# Antibody variants against rice glycine cleavage H protein

The target is the mitochondrial glycine cleavage system H protein of Oryza sativa subsp. indica. The site spans exposed strands, their adjoining loops and a pocket between strand and helix.

Target sequence: STVLDGLKYSSSHEWVKNDGSVATIGITDHAQGHLGEVVFVELPEAGAKVSQGGAFGNVESVKATSDINSPISGEVVEVNDKLSETPGLINSSPYEDGWMIKVKPSSPSELDALLDPAKYTKHCEEEDAH

Starting antibody Fv: VH: EVQLVQSGAEVKKPGSSVKVSCKASGGIFSDNDISWVRQAPGQGLEWMGVINVLYGNPNYAQKFQGRVTITADESTSTAYMELSSLRSEDTAVYYCARRAINLLAEDKTTYWGQGTLVTVSS VL: NFMLTQPHSVSESPGKTVTISCTRSSGKKRLRNLQWYQQRPGSAPTTVIYDYDKRPSGVPDRFSGSIDSSSNSASLTISGLKTEDEADYYCQSDDISHQHWVFGGGTKLTVL

In silico complex, binder last:
């Protein structure tokens, strides 16, 4: 699986791309690979408040259903409406077309608690070894 | 092997506070949410709030906002729920409940503590 | 912002099958993140179904869960009823909009 430089990661397999004033959030290539074919995604509406570690959505694959947790606190400013019709974008393009929400961070220092690419890679290797 | 062991029953006076502990074993504590749920005599289950253990960030039901404080101590694998300004209506069994937050977790079962009876009487 | 509605009570004879419903009051959200808990008298709840149809380890396969793909409802089905199944049953789903849990009112199952 691919781990991109320049992103931050949660141990629960969400990624964050911080553009300064807006952060984009999705699930990783590692997560989509282990989940299998995504058939449904539930996402919040713009204007919703999310908390670091709180669920903002739900993903369902052919194998499993799981909550998706926000790596940061803030206000949702955009939601990827394409995922309702084409949830497989999460599988084919997890870091590009498969983004889920964009958030205006309310506490930018929360990014410091997230994993850099090297630490996230190690986390995935440790999980797979068990 | 997942096990949640709560502190013992308490008798409290109106206006006081209670702090219930929930010690978790099995798995990695920080991979989980801990919710607190109460059940008044003869009533159903009522959710009070949750804490994401990794970040220490709680979220509370509106009814309890301002009276409940939920915390977690990673070093002891223990979550706590403190309820202040107790009234007779707060008499209930208080449960902790644990659920994995990792979207790849194989076991997404909710595990429950044994419950802690809190009686509020004058 | 939604409620989960369950029947107050159901009863059935040993060896038979019972179905307990859980209906969401509003919204078009799917009930796939739906849990079922069993609570025997005097005991803590235990999970019998998670994610609407998955059984935790140790739960007998006579417990099954389902959702109606076209509606806001879920069902817990218990076949081959035993007297030990007499308990209260609660459904629960997450309210992602407010990041909290919603419980149904509970159903008392009597095994006659």

Binder residues carry HC (heavy chain) or LC (light chain), and unprefixed residues are the target's. Numbering is sequential along each chain and follows no antibody scheme. Every structure and binding effect here is computed, not measured.

## Step 1: LC R32I, LC Y52N, LC I96V

Flagging LC R32I, LC Y52N and LC I96V: predicted to be tighter than the start. In CDR-L1, LC 32 trades a salt bridge with E60 for packing against F40, E42 and N58, suggesting that a nonpolar side chain suits this strand surface despite its acids. LC 52 shifts from grazing E60 to grazing T65, and LC V96 stays against F56 and G57. No single swap can take the credit, and all three enter the running best.

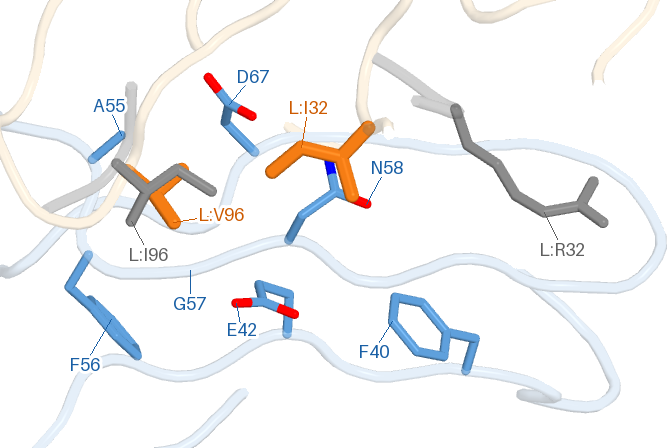
LC I96V and LC R32I near F40, E42, F56 and N58, with old side chains gray, new ones orange and target residues blue. These views use one predicted model apiece and draw its polar contacts as dashes; a bond that most other predictions lack is treated as absent in the text.

## Step 2: LC S97N

If LC S97N is made, the binder is expected to bind slightly better. Serine at this CDR-L3 position has no steady partner. The longer asparagine rests against P44 and hydrogen-bonds to the E45 backbone, which plausibly explains the gain. Elsewhere, LC R24 picks up a salt bridge with E42. The swap carries forward.

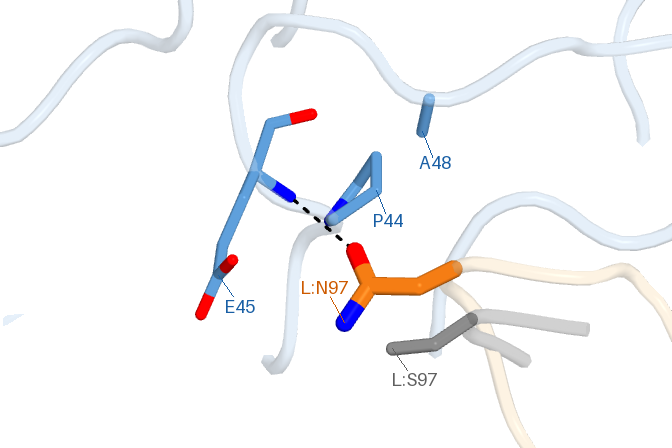
LC S97N beside P44, E45 and A48.

## Step 3: HC L103H, HC L104W, LC D94K

Judged against the running best, the modelled hold with HC L103H, HC L104W and LC D94K is far looser. The CDR-H3 leucines fill a pocket lined by H13, I27, A31, H34 and L35. Histidine turns to polar partners, E14 and the S12 backbone, and neither new ring reaches L35. Lost nonpolar packing probably outweighs the new salt bridge from LC K94 to D67. None of the swaps is kept.

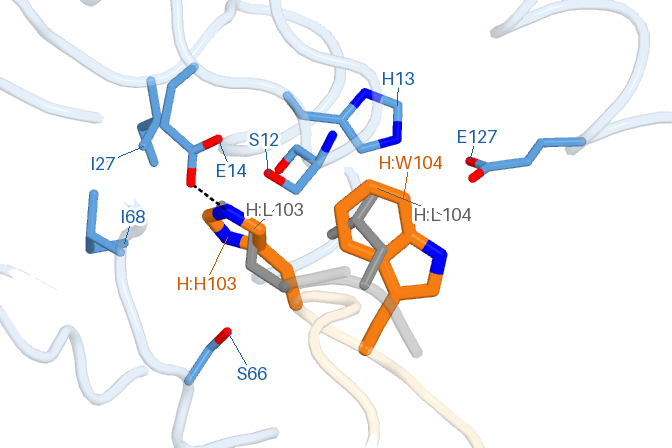
HC L103H and HC L104W among S12, H13, E14 and I27.

## Step 4: HC L103I

Predicted affinity for the HC L103I variant stays about the same. Isoleucine still meets H13, I27 and L35 and adds S12 and E14, though the backbone hydrogen bond to S66 goes. The pocket seems to accept another aliphatic shape. The running best retains leucine.

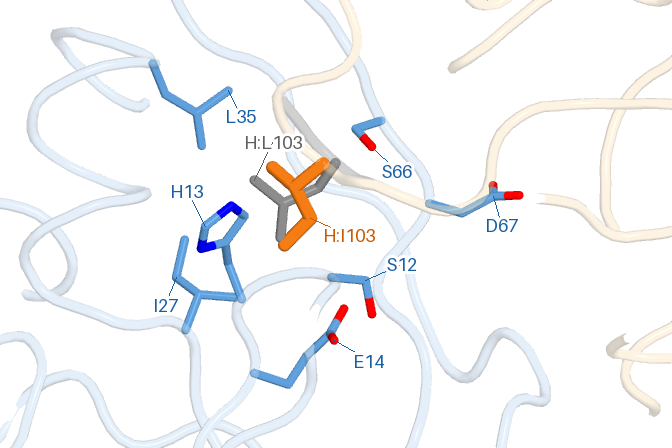
HC L103I with H13, E14, I27 and L35.

## Step 5: HC I101T, HC L103I

Flagging HC I101T with HC L103I: probably indistinguishable from the running best in predicted binding. HC 101 bonds to N69 through its own backbone, which threonine does equally well. Set beside step 4, this suggests that the side-chain change at HC 101 matters little. Neither swap is adopted.

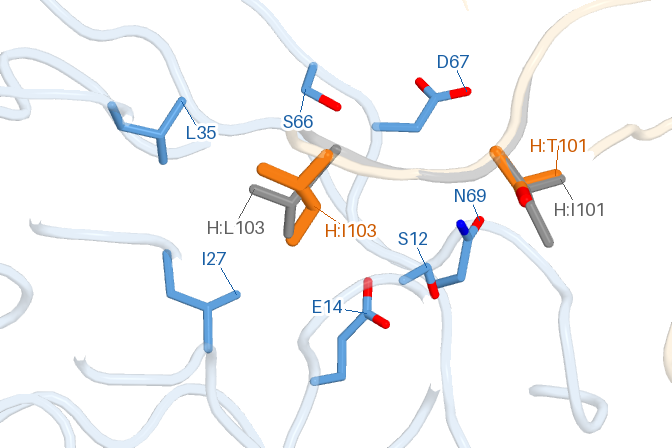
HC L103I and HC I101T near I27, L35 and N69.

## Step 6: HC L103M, LC N52I, LC V96I

With HC L103M, LC N52I and LC V96I, the binder is predicted to bind worse. Methionine keeps H13 and I27 but leaves L35, while LC I96 still covers F56 and G57. In CDR-L2, LC N52 hydrogen-bonds to T65 in the running best; isoleucine has no polar group for this and finds no steady contact. This step alone cannot divide the blame, and the set is dropped.

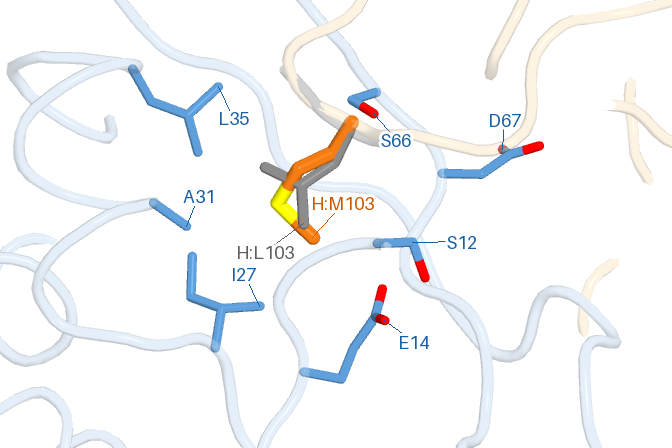
HC L103M near E14, I27, A31 and L35.

## Step 7: LC N33R, LC N97S

Against the running best, the computed hold with LC N33R and LC N97S is neither firmer nor looser. Arginine replaces hydrogen bonds to N58 and D67 with a D67 salt bridge, and serine gives up P44 and E45. A small gain may offset a small loss. Both asparagines stay.

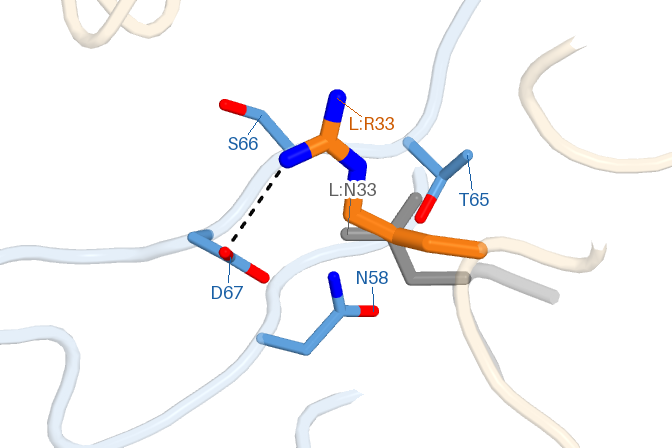
LC N33R beside N58, T65, S66 and D67.

## Step 8: HC N102D, LC I32R, LC V96P

Predicted affinity with HC N102D, LC I32R and LC V96P goes down sharply. HC N102 hydrogen-bonds to E127 and the S11 backbone, whereas aspartate loses those bonds and sets a negative charge beside E127. LC R32 pairs with D67 but abandons F40 and E42, and proline only skims E42 and F56. Any of these could contribute, and none is retained.

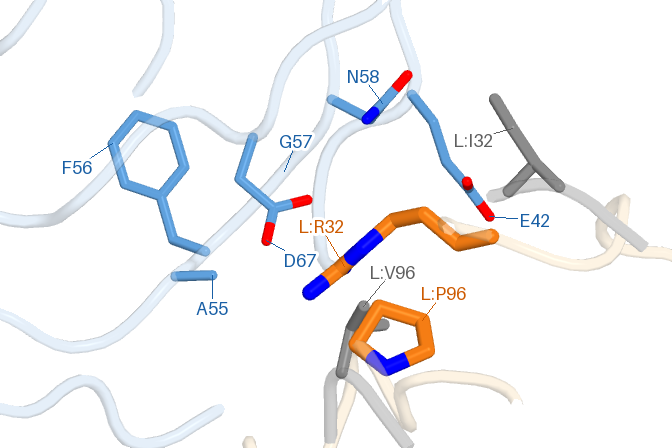
LC I32R and LC V96P near E42, F56, N58 and D67, with the old binder laid onto the new pose.

## Step 9: HC N102Q, HC L103H

Flagging HC N102Q with HC L103H: predicted to be far looser than the running best. Glutamine holds on to S11 but loses E127. Histidine again forms hydrogen bonds while leaving I27 and L35, and neighbouring HC L104 also slips off L35. Extra polar contacts appear to be a poor substitute for a filled pocket. The pair is set aside.

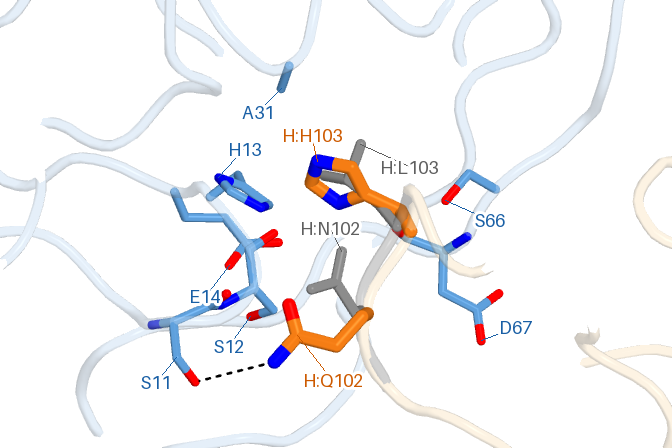
HC L103H and HC N102Q among S11, S12, H13 and E14.

## Step 10: HC L103M, LC V96I

If HC L103M and LC V96I are made, the binder is expected to bind about equally well. Both remain nonpolar and sit much as in step 6. That variant differs only by LC N52I, which ties its decline to that swap, probably through the lost T65 hydrogen bond. The running best is unchanged.

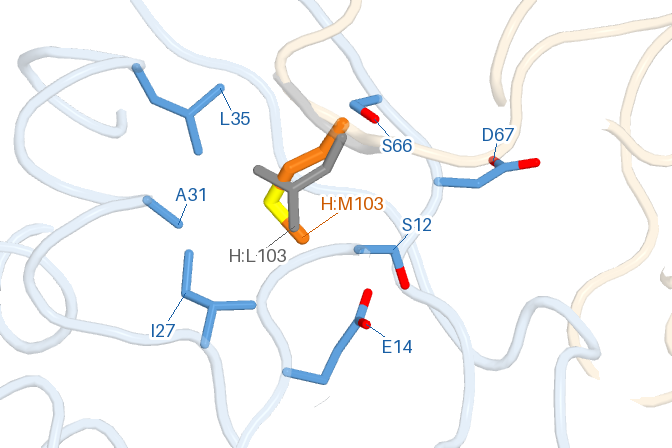
HC L103M with E14, I27, L35 and S66.

## Step 11: HC K108T, LC N33Y, LC N97V

Judged against the running best, the predicted hold with HC K108T, LC N33Y and LC N97V is much looser. Threonine loses S66, and valine loses P44 and E45. Tyrosine lies against T65 and D67 without the asparagine's hydrogen bonds. Step 7 tolerates similar losses at HC 108 and LC 97, so suspicion falls on LC N33Y, though it is not isolated. All three are dropped.

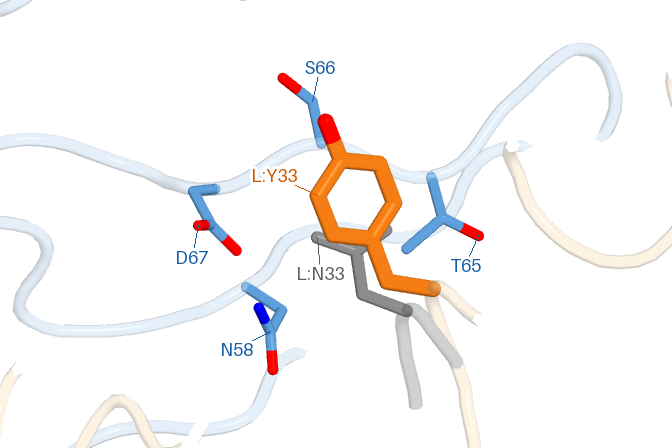
LC N33Y near N58, T65 and D67.

## Step 12: LC R30I

Predicted affinity for the LC R30I variant is essentially unchanged. Isoleucine preserves contact with the F40 ring and forfeits the salt bridge to E60. That bridge seems to add little, as is common for charge pairs that compete with water. Arginine remains in the running best.

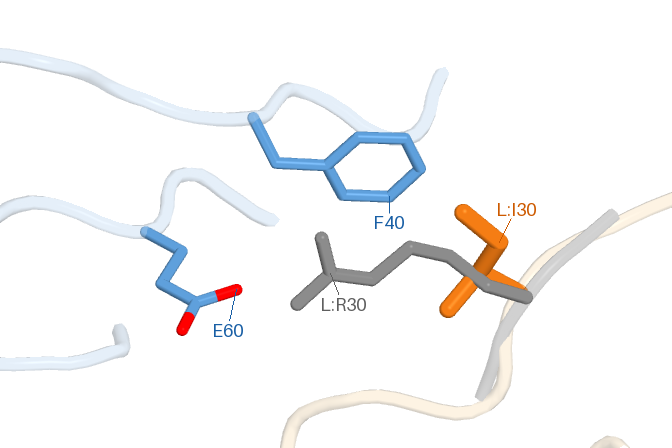
LC R30I beside F40 and E60.

## Step 13: HC L104S

Flagging HC L104S: computed to be far looser than the running best. Leucine nestles among H13, A31, H34 and L35, while the small, polar serine only brushes the pocket. HC L103 loses L35 as well. This lone swap is the clearest evidence that the pocket favors nonpolar bulk, and it is not kept.

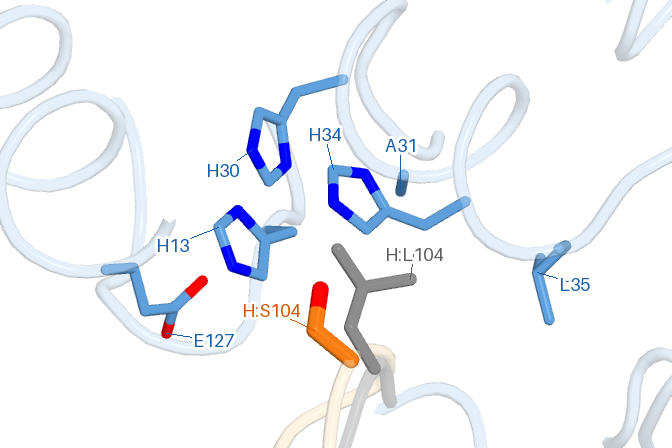
HC L104S among H13, A31, H34 and L35.

## Step 14: HC N102D, LC I32P

With HC N102D and LC I32P, the binder is expected to bind worse. Aspartate finds a hydrogen bond to H13 but again faces the like charge of E127. Proline retains N58 and T65 while losing F40, E42 and E60. Repulsion and reduced coverage are both plausible causes, and neither swap carries forward.

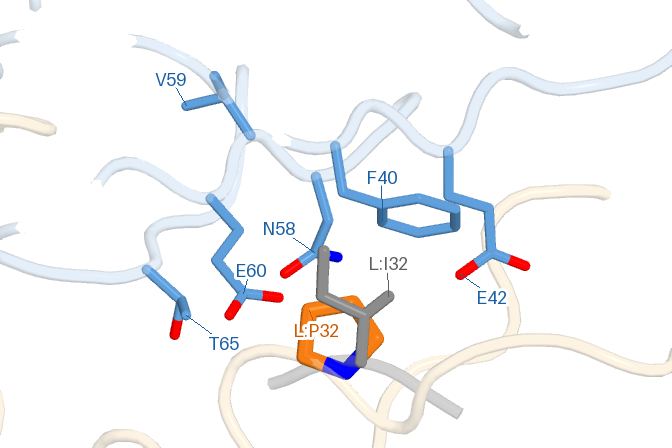
LC I32P near F40, E42, N58 and T65.

## Step 15: HC N59Q, HC L104N, LC Q99L

Relative to the running best, the modelled hold with HC N59Q, HC L104N and LC Q99L is far looser. HC Q59 gains a hydrogen bond to S51, while LC L99 sheds the glutamine's bonds to S51, G54 and A55. HC N104 bonds to H13 and H30 but leaves A31 and L35. Asparagine is close to leucine in size, so polarity at HC 104 is a likely cost, consistent with step 13. The set is discarded.

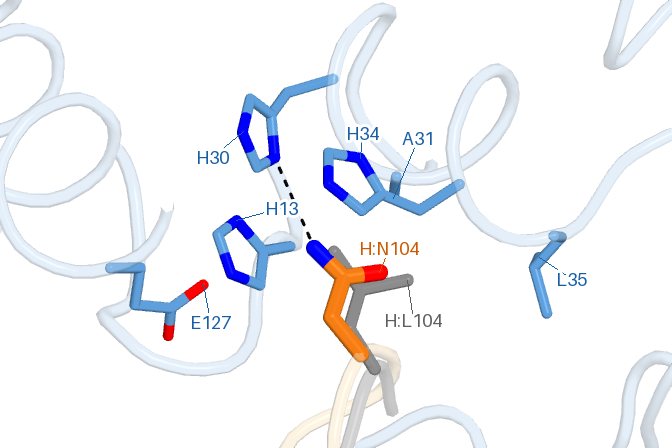
HC L104N with H13, H30, H34 and L35.

## Step 16: HC Y55A, HC L103S

Predicted affinity with HC Y55A and HC L103S falls steeply. The complex cannot be placed reliably, so there are no new contacts to explain the result. The swaps remove a CDR-H2 ring that lies on Q52, G53 and L114, along with a pocket leucine, and either loss could matter. The running best stands.

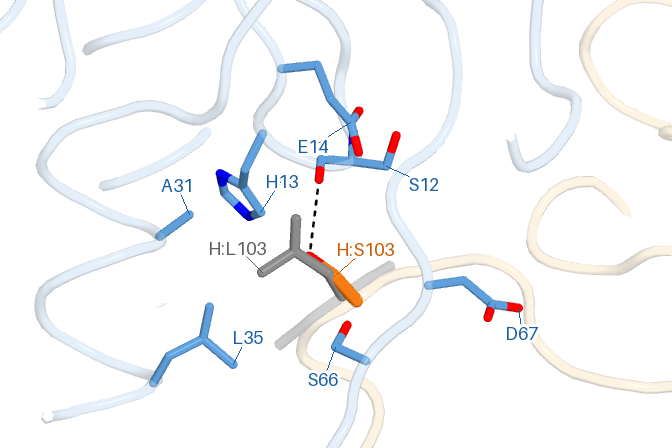
HC L103S near H13, E14, A31 and L35.

## Step 17: HC L103S, LC R30I, LC V96I

Flagging HC L103S, LC R30I and LC V96I: expected to be much looser than the running best. Serine keeps the backbone bond to S66 but loses H13, I27 and L35. The new isoleucines maintain contact with F40 and F56, respectively, and are tolerated in steps 12 and 10. The emptied pocket is therefore the likely cause. Nothing is carried forward.

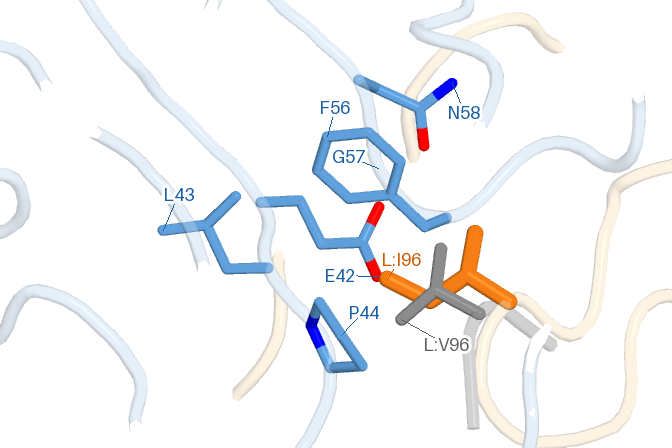
LC V96I beside E42, P44, F56 and G57.

## Step 18: HC Y55S, HC N102S, LC D94E

If HC Y55S, HC N102S and LC D94E are made, predicted binding is worse. HC S55 bonds to the Q52 backbone but loses G53 and L114. HC S102 touches S12 without bonding to S11 or E127, and LC E94 leaves a negative charge near D67. The shortened HC side chains probably account for the decline, and the set is dropped.

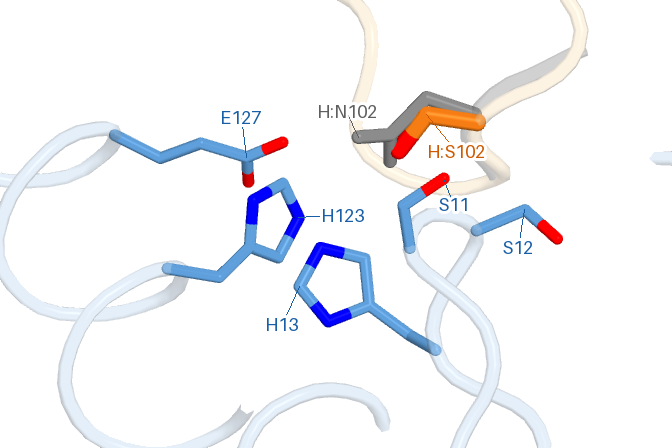
HC N102S near S11, S12 and E127.

## Step 19: LC I32M, LC Q99W

Judged against the running best, the predicted hold with LC I32M and LC Q99W is slightly firmer. Flexible methionine keeps F40, E42, N58 and E60 and exchanges T65 for V59. Tryptophan gives up the glutamine's hydrogen bonds and lies across S51, G54 and A55, small residues that leave room for a broad ring. Better surface fit may explain the gain, though the swaps are not tested separately. Both are kept.

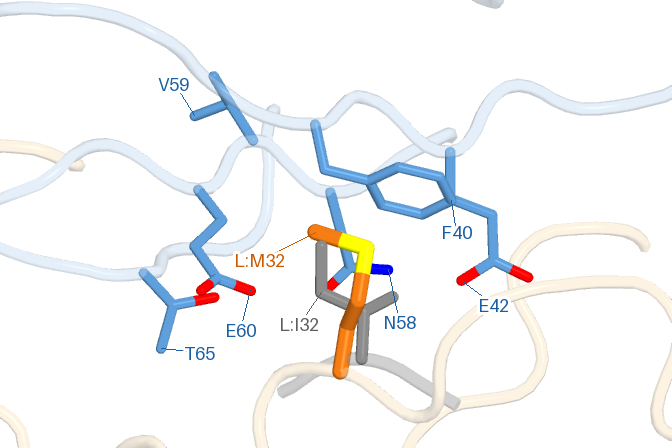
LC I32M among F40, E42, N58, V59 and E60.

## The overall best design

The step 19 variant ranks highest, with a confidently modelled interface and predicted binding far better than the start's. It carries LC R32M, LC Y52N, LC I96V, LC S97N and LC Q99W on an unchanged HC.

Final sequence: VH: EVQLVQSGAEVKKPGSSVKVSCKASGGIFSDNDISWVRQAPGQGLEWMGVINVLYGNPNYAQKFQGRVTITADESTSTAYMELSSLRSEDTAVYYCARRAINLLAEDKTTYWGQGTLVTVSS VL: NFMLTQPHSVSESPGKTVTISCTRSSGKKRLMNLQWYQQRPGSAPTTVIYDNDKRPSGVPDRFSGSIDSSSNSASLTISGLKTEDEADYYCQSDDVNHWHWVFGGGTKLTVL

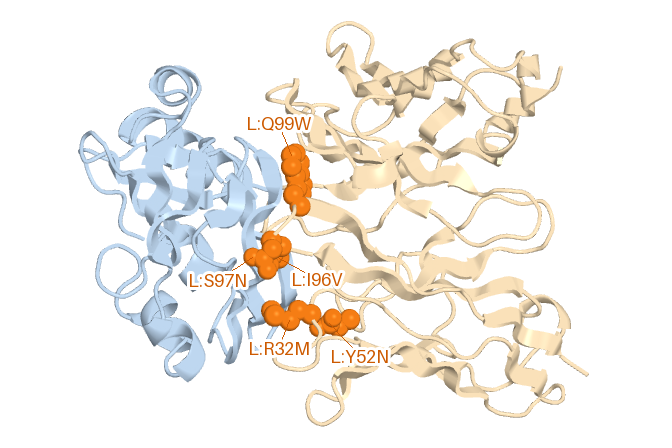
The whole final complex, with the target pale blue, the binder pale orange and side chains that differ from the start as orange spheres.

## What this target wants

The predictions favor aliphatic side chains in the pocket around H13, I27, A31 and L35. That means leucine at HC 104, and leucine, isoleucine or methionine at HC 103. Every variant with a polar or aromatic residue at either position fares far worse. Beside them, HC 102 appears to prefer asparagine, which links S11 and E127 without adding negative charge. HC Y55 is worth retaining, though it is only changed alongside other residues.

On the strands, the favored designs have methionine or isoleucine at LC 32, valine or isoleucine at LC 96, and a polar partner for D67 at LC 33. Asparagine suits LC 52 and LC 97, and tryptophan fits LC 99 when paired with LC M32. LC 30 and HC 101 tolerate the replacements tried.

The predictions argue against aspartate facing E127, proline at LC 32 or LC 96, and isoleucine at LC 52, although these come from combined swaps. Above all, they disfavor giving up pocket packing in exchange for hydrogen bonds or salt bridges.